# Substitutions in a nanobody designed against YokK

A tryptophan in an acidic helical stretch near the C-terminus was the most distinctive residue of the site on the target, the SPBc2 prophage-derived protein YokK from Bacillaceae.

Target sequence: MGNNYINQIENKLNTLNIKKQEVFSLNSRENQIKKIETMYDIFIPKDYKEFLLNYDETFFENEVTYKPIETSPWTSKEGTQVFEGLYGLAGENNLFDQIEGYLNRMPNCMIPIGESPGGNLICLGVKESIISKVYFWNHENEREAKIMVGIEDASDEINSYWDNIHLVSKTFLGFLSGLELINETENIDVDDVELWLDDELLDD

Starting nanobody (VHH) sequence: QLQLVESGGGLVQAGGSMRLSCAASGSLGNYLFGWHRQAPGKQRELVAAIIVELTFMDDSVKGRFTISRDNTKNTVYLQMNSLKVEDTAVYYCARGSLRSHGREYWGQGTQVTVSS

Predicted starting complex, target first:
């Protein structure tokens, strides 16, 4: 059956206050996507491709959260993490420049597609058995950082280094569908803030 | 990428006052902002925090320091009064979220030196 990914993407992004772009260069975007796939020998899943064709850089004004399948050191006690946004094909945070900047810093079967705070990334599987899966890439525990402090050996292969990688969602559309906008209008409980501050101090 | 830039540090006499600013490149929103400091040879410690209208102050600075924010300038302030030599440190601005674990972004720091 034909999946209408663009309608589902549009409906979700509208709830996050993101408007679909008026696209005047659809053919150019198709060509850019093909160029990326050819250059890196990867496959961009259809749901993510529909996003790239219809949206550009999409960073949120308000706090947006997701609940990853696998927890990480950044996961709150409520099971959430913060999401900053997605790269587009154009602009300062364009997808090509981001892929280039992270070559050999993550397994070659995934590409960075967006950001979580703290220098962390949201990545998409683009080869073999992990195609379509969405991952959290923890910057603080990346292989390069561990090599610099002597915990990991430079001879270890990057493609087998998954210590800083956590499964977020089985598909890009599934990831988007789980995003939640956090409203500023709710009362903030002083006790919850104090508990959060105490936990942060203890973890230091 | 969010940027946090601290300013307003420098040399001040004990008993004096100084205001630090933390300019954010985006909306302050409902994120938690904190001022931290690190004196030579010591661990970084939380000094004050603000989330929306709520403020939190470390006991060592209560009554002397005030944290505030200006949403139109996307800036968080630390007003420091009755400064003591032991307040000498590099002061850092940081952002966190109740919906996450850890401090998401850090500024570069600004030096505050209190002379006797």
């Amino acid at each position: 059956m034909g999946n209408n990914y663009i309608n589902q993407i549009e409906n979700k992004l509208n709830t996050l206050n993101i408007k679909k772009q008026e696209v005047f260069s659809l053919n150019s975007r198709e060509n850019q996507i093909k160029k990326i796939e050819t250059m890196y020998d990867i496959f961009i899943p259809k749901d993510y491709k529909e996003f790239l064709l219809n949206y550009d850089e999409t960073f949120f004004e308000n706090e947006v959260t997701y609940k990853p399948i696998e927890t990480s050191p950044w996961t709150s006690k409520e099971g959430t993490q913060v999401f900053e946004g997605l790269y587009g094909l154009a602009g300062e945070n364009n997808l090509f420049d981001q892929i280039e900047g992270y070559l050999n810093r993550m397994p070659n079967c995934m590409i960075p597609i967006g950001e979580s705070p703290g220098g962390n990334l949201i990545c998409l599987g683009v080869k073999e058995s992990i195609i379509s899966k969405v991952y959290f890439w923890n910057h603080e525990n990346e292989r390069e950082a561990k090599i610099m402090v002597g915990i990991e050996d430079a001879s270890d292969e990057i493609n087998s280094y998954w210590d800083n990688i956590h499964l977020v969602s089985k598909t890009f559309l599934g990831f988007l569908s789980g995003l939640e906008l956090i409203n500023e209008t709710e009362n903030i409980d002083v006790d919850d803030v104090e508990l959060w501050l105490d936990d942060e101090l203890l973890d230091d | 990428q969010l940027q946090l830039v601290e300013s307003g540090g420098g040399l001040v006499q004990a008993g004096g006052s100084m205001r630090l600013s933390c300019a954010a490149s985006g909306s302050l929103g409902n994120y938690l902002f904190g001022w931290h400091r690190q004196a030579p040879g010591k661990q970084r410690e939380l000094v004050a925090a603000i989330i929306v209208e709520l403020t939190f102050m470390d006991d060592s600075v209560k009554g002397r320091f005030t944290i505030s924010r200006d949403n139109t300038k996307n800036t968080v302030y630390l007003q420091m009064n009755s400064l003591k030599v032991e307040d000498t440190a590099v002061y850092y601005c940081a952002r966190g979220s109740l919906r996450s674990h850890g401090r998401e972004y850090w500024g570069q720091g600004t030096q505050v030196t209190v002379s006797s």

Numbering is sequential along each chain and follows no antibody scheme. All structures and binding effects were computed, and none was tested experimentally.

In the starting model, the binder's Leu32 and Leu98 lay against that tryptophan, Trp196. The binder's CDR2 loop covered target Ile188, Val190 and Val193, while its CDR3 loop made polar contacts with target Glu63 and Glu84. Each trial modified the current lead, the best design up to that point, and was compared with it.

## Trial 1: Val52 to Ile and Arg95 to Ser

Changing Val52 to Ile and Arg95 to Ser gave a large predicted loss. In the starting binder, Val52 touched target Ile188 and Arg95 formed a salt bridge with target Glu84. The variant could not be placed reliably. Losing the charge pair was a plausible cause, although neither substitution was isolated.

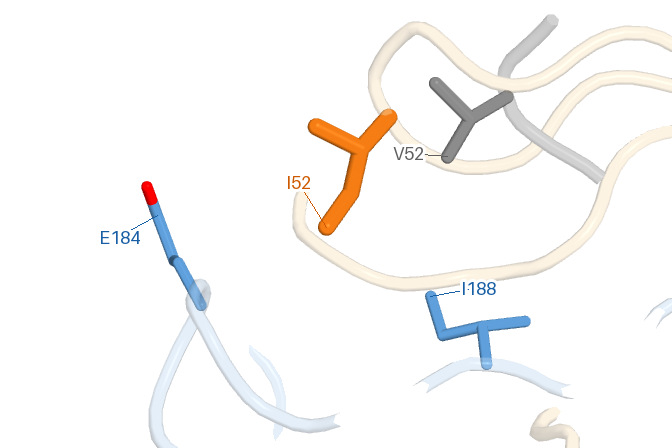
Binder Val52 to Ile near target Glu184 and Ile188, with the old side chain gray, the new one orange and target residues blue. Only one of the repeated predictions is pictured each time, with dashes for its possible hydrogen bonds; the discussion ignores those that don't recur across predictions.

## Trial 2: Val52 to Tyr and Leu54 to Phe

Val52 to Tyr with Leu54 to Phe ranked worse than the start. Both original CDR2 residues rested on target Ile188, and Leu54 also reached target Val190. Aromatic rings may have been too bulky for this aliphatic patch, but no dependable model was available to show it.

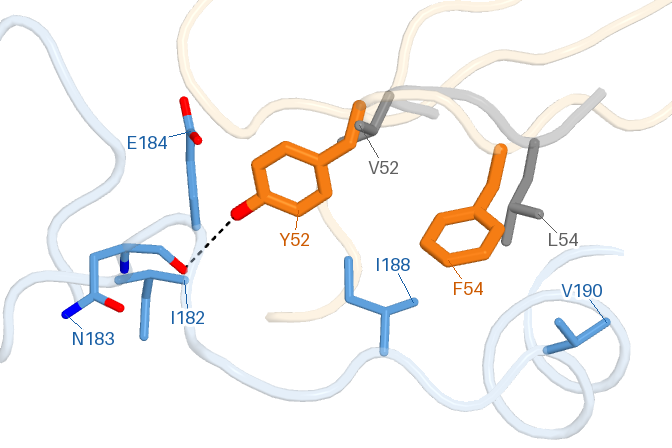
Binder Val52 to Tyr and Leu54 to Phe, with target Glu184, Ile188 and Val190.

## Trial 3: Tyr31 to Phe

Tyr31 to Phe in CDR1 came out ahead in the prediction and became the current lead. The tyrosine had contacted target Glu63, whereas the phenylalanine lay along Phe60, Glu61, Asn62 and Glu63. Removing the hydroxyl probably let the ring settle against this loop without burying a polar group. The whole binder also shifted: its Gln1 gained hydrogen bonds to the backbone of target Ser116 and Gly119, while its Leu32 and Ala49 left target Leu197.

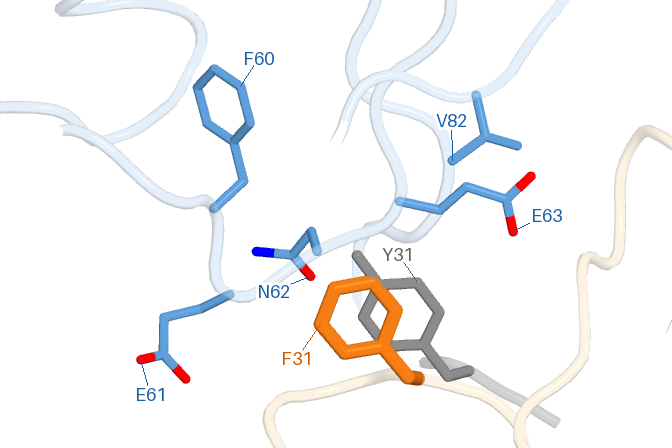
Binder Tyr31 to Phe beside the target loop from Phe60 to Glu63.

## Trial 4: Leu32 to Trp and Gly102 to Ser

The predicted effect of Leu32 to Trp with Gly102 to Ser was strongly negative. Both binder positions had engaged target Trp196, Leu32 through its side chain and Gly102 through a backbone hydrogen bond. The variant's placement was uncertain, so crowding by the larger indole ring remained only a possible explanation.

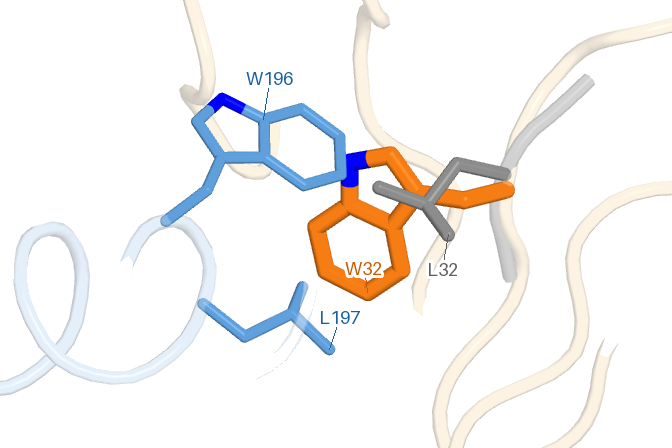
Binder Leu32 to Trp, with target Trp196 and Leu197.

## Trial 5: Ser97 to Arg

On its own, Ser97 to Arg was predicted to be very harmful. The small CDR3 serine had formed a hydrogen bond with target Glu63, and no credible complex emerged after its replacement. Although arginine can pair with glutamate, the result suggested that fit mattered more than charge here.

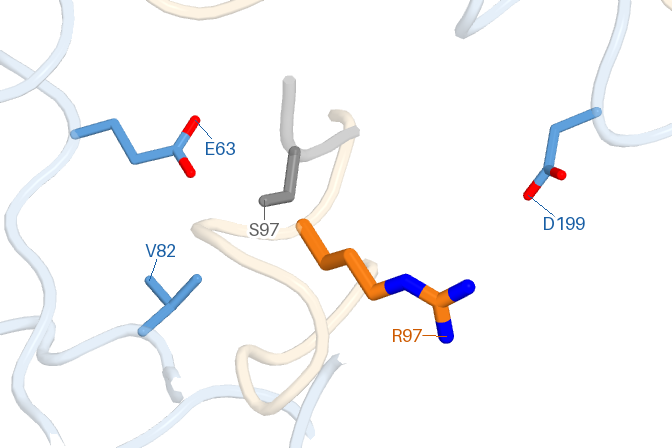
Binder Ser97 to Arg laid onto the earlier design's pose, with target Glu63, Val82 and Asp199.

## Trial 6: Ser97 to Arg and Glu104 to Gln

Combining Ser97 to Arg with Glu104 to Gln also ranked far worse. The binder's Glu104 had lain against target Val82 and Pro117, and the new contacts could not be established. Neutralizing it did not compensate for arginine at position 97, which alone had been enough for a large predicted loss.

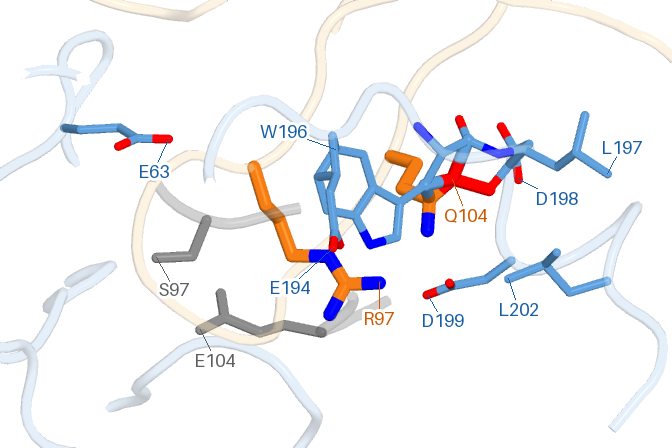
Binder Ser97 to Arg and Glu104 to Gln, with target Glu63, Trp196 and Asp199.

## Trial 7: Ala49 to Ile and Arg95 to Asn

The variant carrying Ala49 to Ile and Arg95 to Asn fell far behind in the prediction. In the current lead, Ala49 touched target Trp196 and Arg95 paired with target Glu84. The variant had no well-defined position on the target. As in trial 1, removal of the salt bridge was a likely factor, though added bulk at position 49 may have contributed.

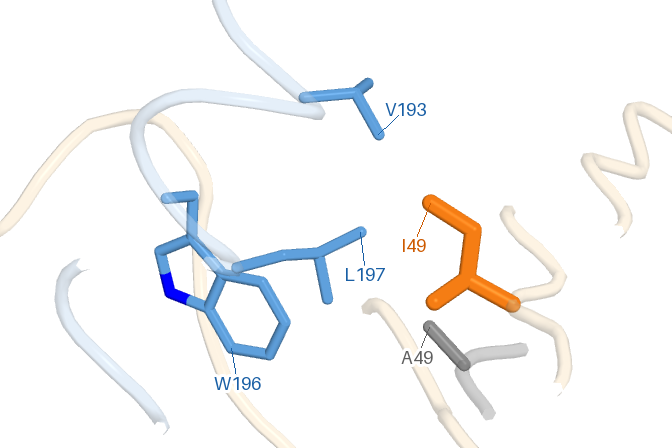
Binder Ala49 to Ile, with target Val193, Trp196 and Leu197.

## Trial 8: His101 to Gly and Arg103 to Tyr

A large predicted loss followed His101 to Gly and Arg103 to Tyr. The binder's His101 had contacted target Leu195, Trp196 and Asp199, while its Arg103 leaned on Trp196 and hydrogen-bonded to that residue's backbone. Modelling gave no trustworthy arrangement, but glycine may have both removed packing and loosened CDR3.

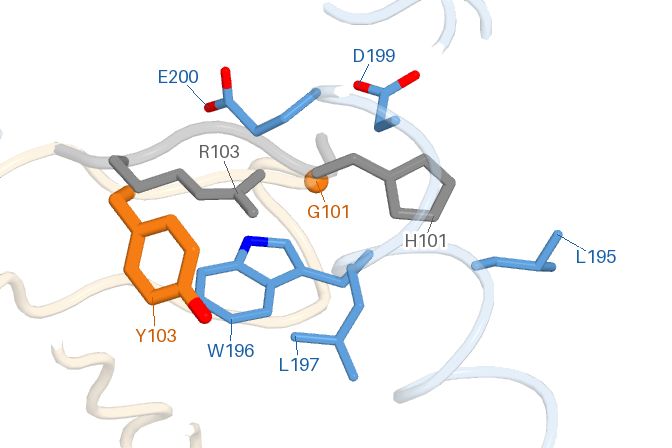
Binder His101 to Gly and Arg103 to Tyr laid onto the earlier design's pose, with target Leu195, Trp196 and Asp199.

## Trial 9: Arg103 to Ile and Glu104 to Val

Arg103 to Ile with Glu104 to Val was predicted to be helpful, and both were carried forward. Binder position 103 traded its contacts with target Trp196 for packing against Leu197, while position 104 kept target Pro117 and lost Val82. The binder's Leu32 and Leu98 gained target Leu197 and Trp196, respectively, although its Leu46, Ala49 and Phe56 lost contacts there. Nonpolar side chains plausibly suited these hydrophobic partners better than charged ones.

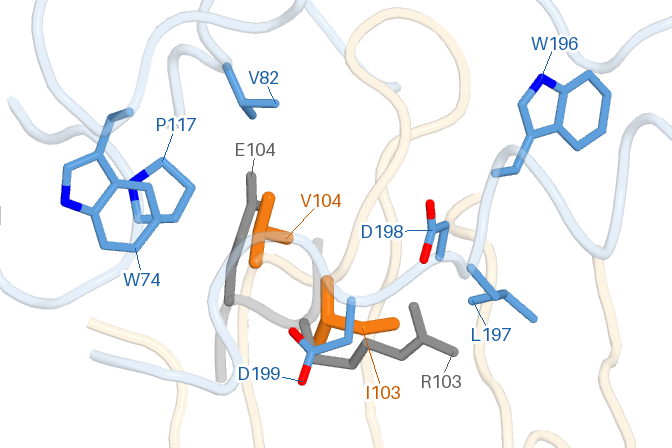
Binder Arg103 to Ile and Glu104 to Val, with target Val82, Pro117, Trp196 and Leu197.

## Trial 10: Ser27 to Glu and Ser100 to Gln

Together, Ser27 to Glu and Ser100 to Gln ranked far worse. The binder's Ser27 had hydrogen-bonded to target Glu61, whereas its Ser100 only grazed the surface around target Thr80. No reliable complex was obtained. Repulsion from Glu61 was one possible cause, and lack of room for glutamine another.

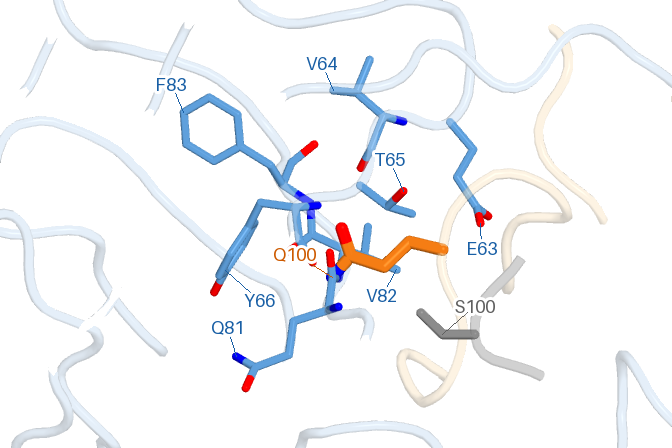
Binder Ser100 to Gln laid onto the earlier design's pose, with target Glu63, Thr65, Gln81 and Val82.

## Trial 11: Ser97 to Arg and Gly102 to Arg

Ser97 to Arg with Gly102 to Arg had a strongly negative predicted effect. In the current lead, Ser97 bonded to target Glu63 and Gly102 shared a backbone hydrogen bond with target Trp196. Like the other Arg97 variants, this one could not be positioned with confidence, leaving the role of Arg102 unknown.

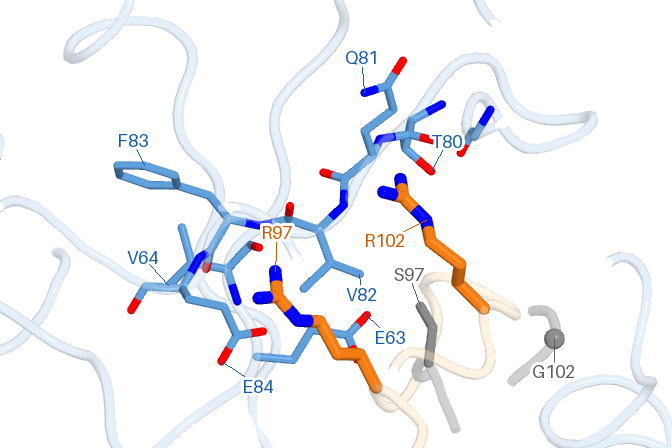
Binder Ser97 to Arg and Gly102 to Arg laid onto the earlier design's pose, with target Glu63, Trp74 and Val82.

## Trial 12: Asn30 to Arg and Leu54 to Asn

Changing Asn30 to Arg and Leu54 to Asn produced a predicted gain, and the variant became the current lead. Binder position 30 kept its backbone bond to target Glu61 and its packing against Asn62, but exchanged a hydrogen bond to Asn62 for a salt bridge with Glu184. Binder position 54 left target Ile188 and only brushed Glu186. The new charge pair seemed the likelier contributor, though it was not tested separately.

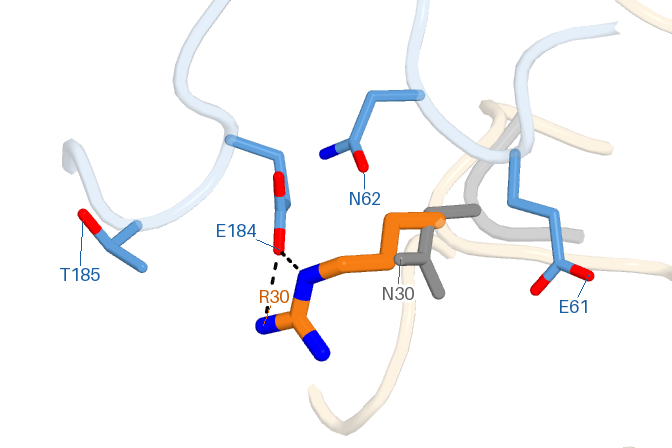
Binder Asn30 to Arg, with target Glu61, Asn62 and Glu184.

## Trial 13: Gly29 to Tyr and Arg30 to Tyr

Gly29 to Tyr with Arg30 to Tyr came out behind in the prediction. The binder's Gly29 had scarcely reached target Glu61, and Tyr29 found no stable partner. Tyr30 still touched target Asn62 but lacked the backbone bond to Glu61 and the salt bridge to Glu184, consistent with a useful role for arginine.

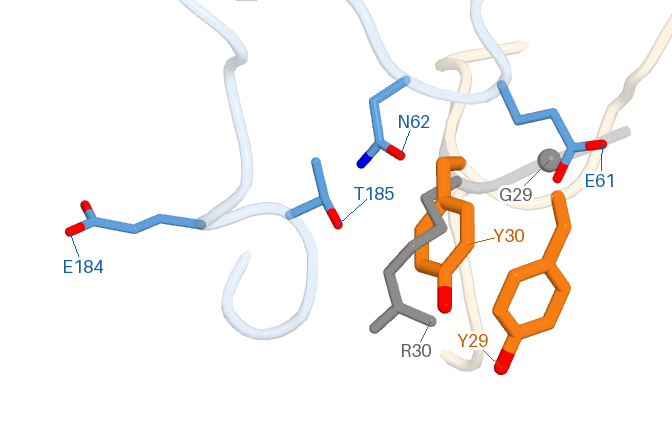
Binder Gly29 to Tyr and Arg30 to Tyr, with target Glu61, Asn62 and Glu184.

## Trial 14: Gly102 to Asn and Val104 to Leu

The predicted effect of Gly102 to Asn with Val104 to Leu was positive, and both were retained. Binder position 102 stayed marginal, skimming target Trp196 before and Ser76 afterward. Leu104 kept target Pro117 and also reached Val82, suggesting that the longer side chain filled this patch better. Elsewhere, the binder's Arg99 gained a hydrogen bond to target Thr65, while its Ser100 lost one to target Thr80.

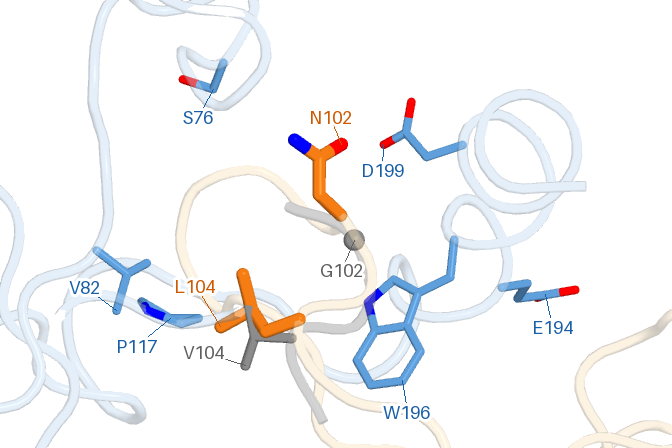
Binder Gly102 to Asn and Val104 to Leu, with target Ser76, Val82, Pro117 and Trp196.

## Trial 15: Leu32 to Asn and Asn54 to Gly

The pair Leu32 to Asn and Asn54 to Gly was predicted to be very harmful. The binder's Leu32 had spanned target Val193 and Trp196, but Asn32 kept only Trp196, and the binder's Leu98 lost target Glu63 and Ile182. Position 54 made only glancing contact with target Val190 in either form. A polar amide on a hydrophobic surface was the likelier problem, although glycine could also have loosened CDR2.

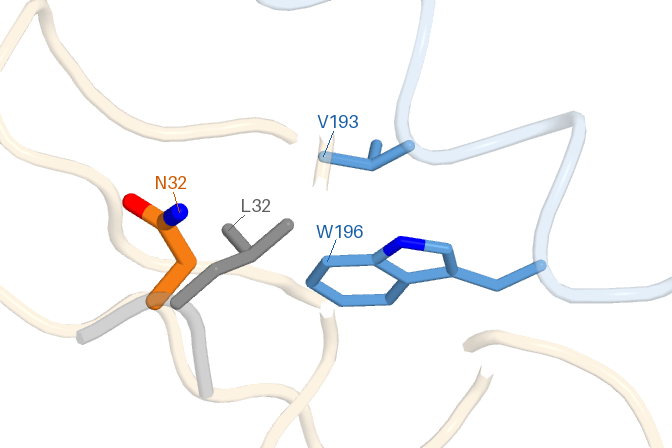
Binder Leu32 to Asn, with target Val193 and Trp196.

## Trial 16: Arg95 to His

The single substitution Arg95 to His ranked worse. The salt bridge with target Glu84 disappeared, and histidine made no lasting contact, probably because it is shorter and mostly uncharged. This isolated the preference for arginine that trials 1 and 7 had suggested.

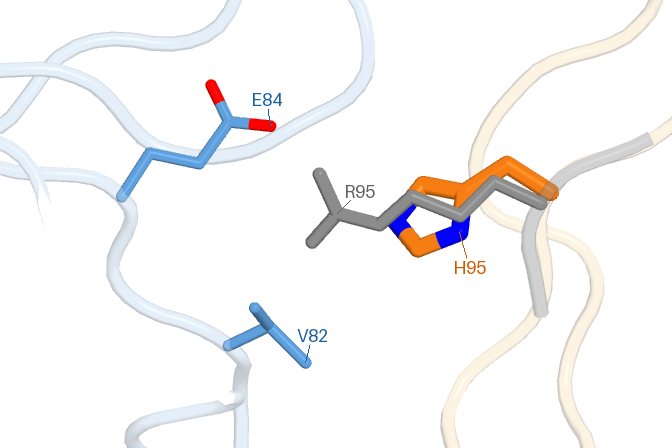
Binder Arg95 to His, with target Val82 and Glu84.

## Trial 17: Gly96 to Arg and Arg99 to Ile

Gly96 to Arg with Arg99 to Ile was predicted to be harmless but brought no clear gain, so the current lead stood. Like the glycine, binder Arg96 hardly met the target. Ile99 lay against target Glu78 and Ile182, giving up hydrogen bonds to Glu63 and Thr65 and a salt bridge with Glu180. The binder also shifted and lost some packing on target Val193 and Trp196. The contacts did not explain the similar ranking.

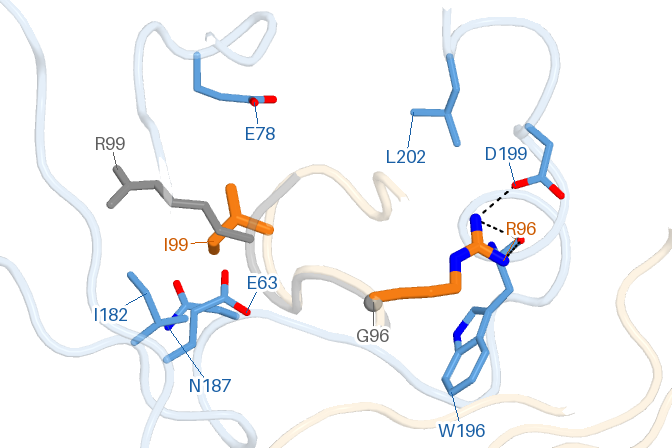
Binder Gly96 to Arg and Arg99 to Ile, with target Glu63, Glu78, Ile182 and Trp196.

## The final design and the target's preferences

The best design was that of trial 14, which ranked far better than the start and had a confidently predicted interface. Its net substitutions were Asn30 to Arg, Tyr31 to Phe, Leu54 to Asn, Gly102 to Asn, Arg103 to Ile and Glu104 to Leu.

Final sequence: QLQLVESGGGLVQAGGSMRLSCAASGSLGRFLFGWHRQAPGKQRELVAAIIVENTFMDDSVKGRFTISRDNTKNTVYLQMNSLKVEDTAVYYCARGSLRSHNILYWGQGTQVTVSS

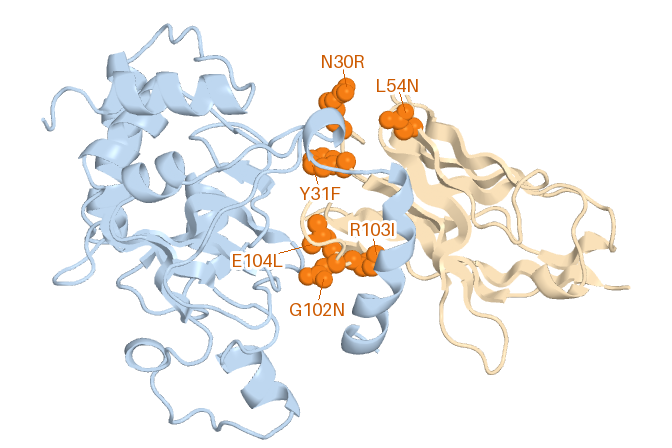
The whole final complex, with the target pale blue, the binder pale orange and side chains that differ from the start as orange spheres.

The predictions favored well-placed partners for the target's glutamates: binder Arg95 for Glu84, Arg30 for Glu184, and the small Ser97 and Ser27 for Glu63 and Glu61, respectively. They also favored nonpolar packing, with binder Phe31 along the target's Glu61 to Glu63 loop, Leu32 on target Val193 and Trp196, and Leu104 on target Val82 and Pro117. The binder's His101 and Ile103 added cover on Trp196. Evidence was most direct at positions 31, 95 and 97, which were changed singly, and the other preferences were inferred from paired substitutions.

Positive charge did not help everywhere on this acidic target. The predictions argued against arginine at binder position 97 and against removing it at 95. More tentatively, they disfavored an acid at 27, aromatic rings at 30, 52 and 54, glycine at 101, and a polar or oversized side chain at 32.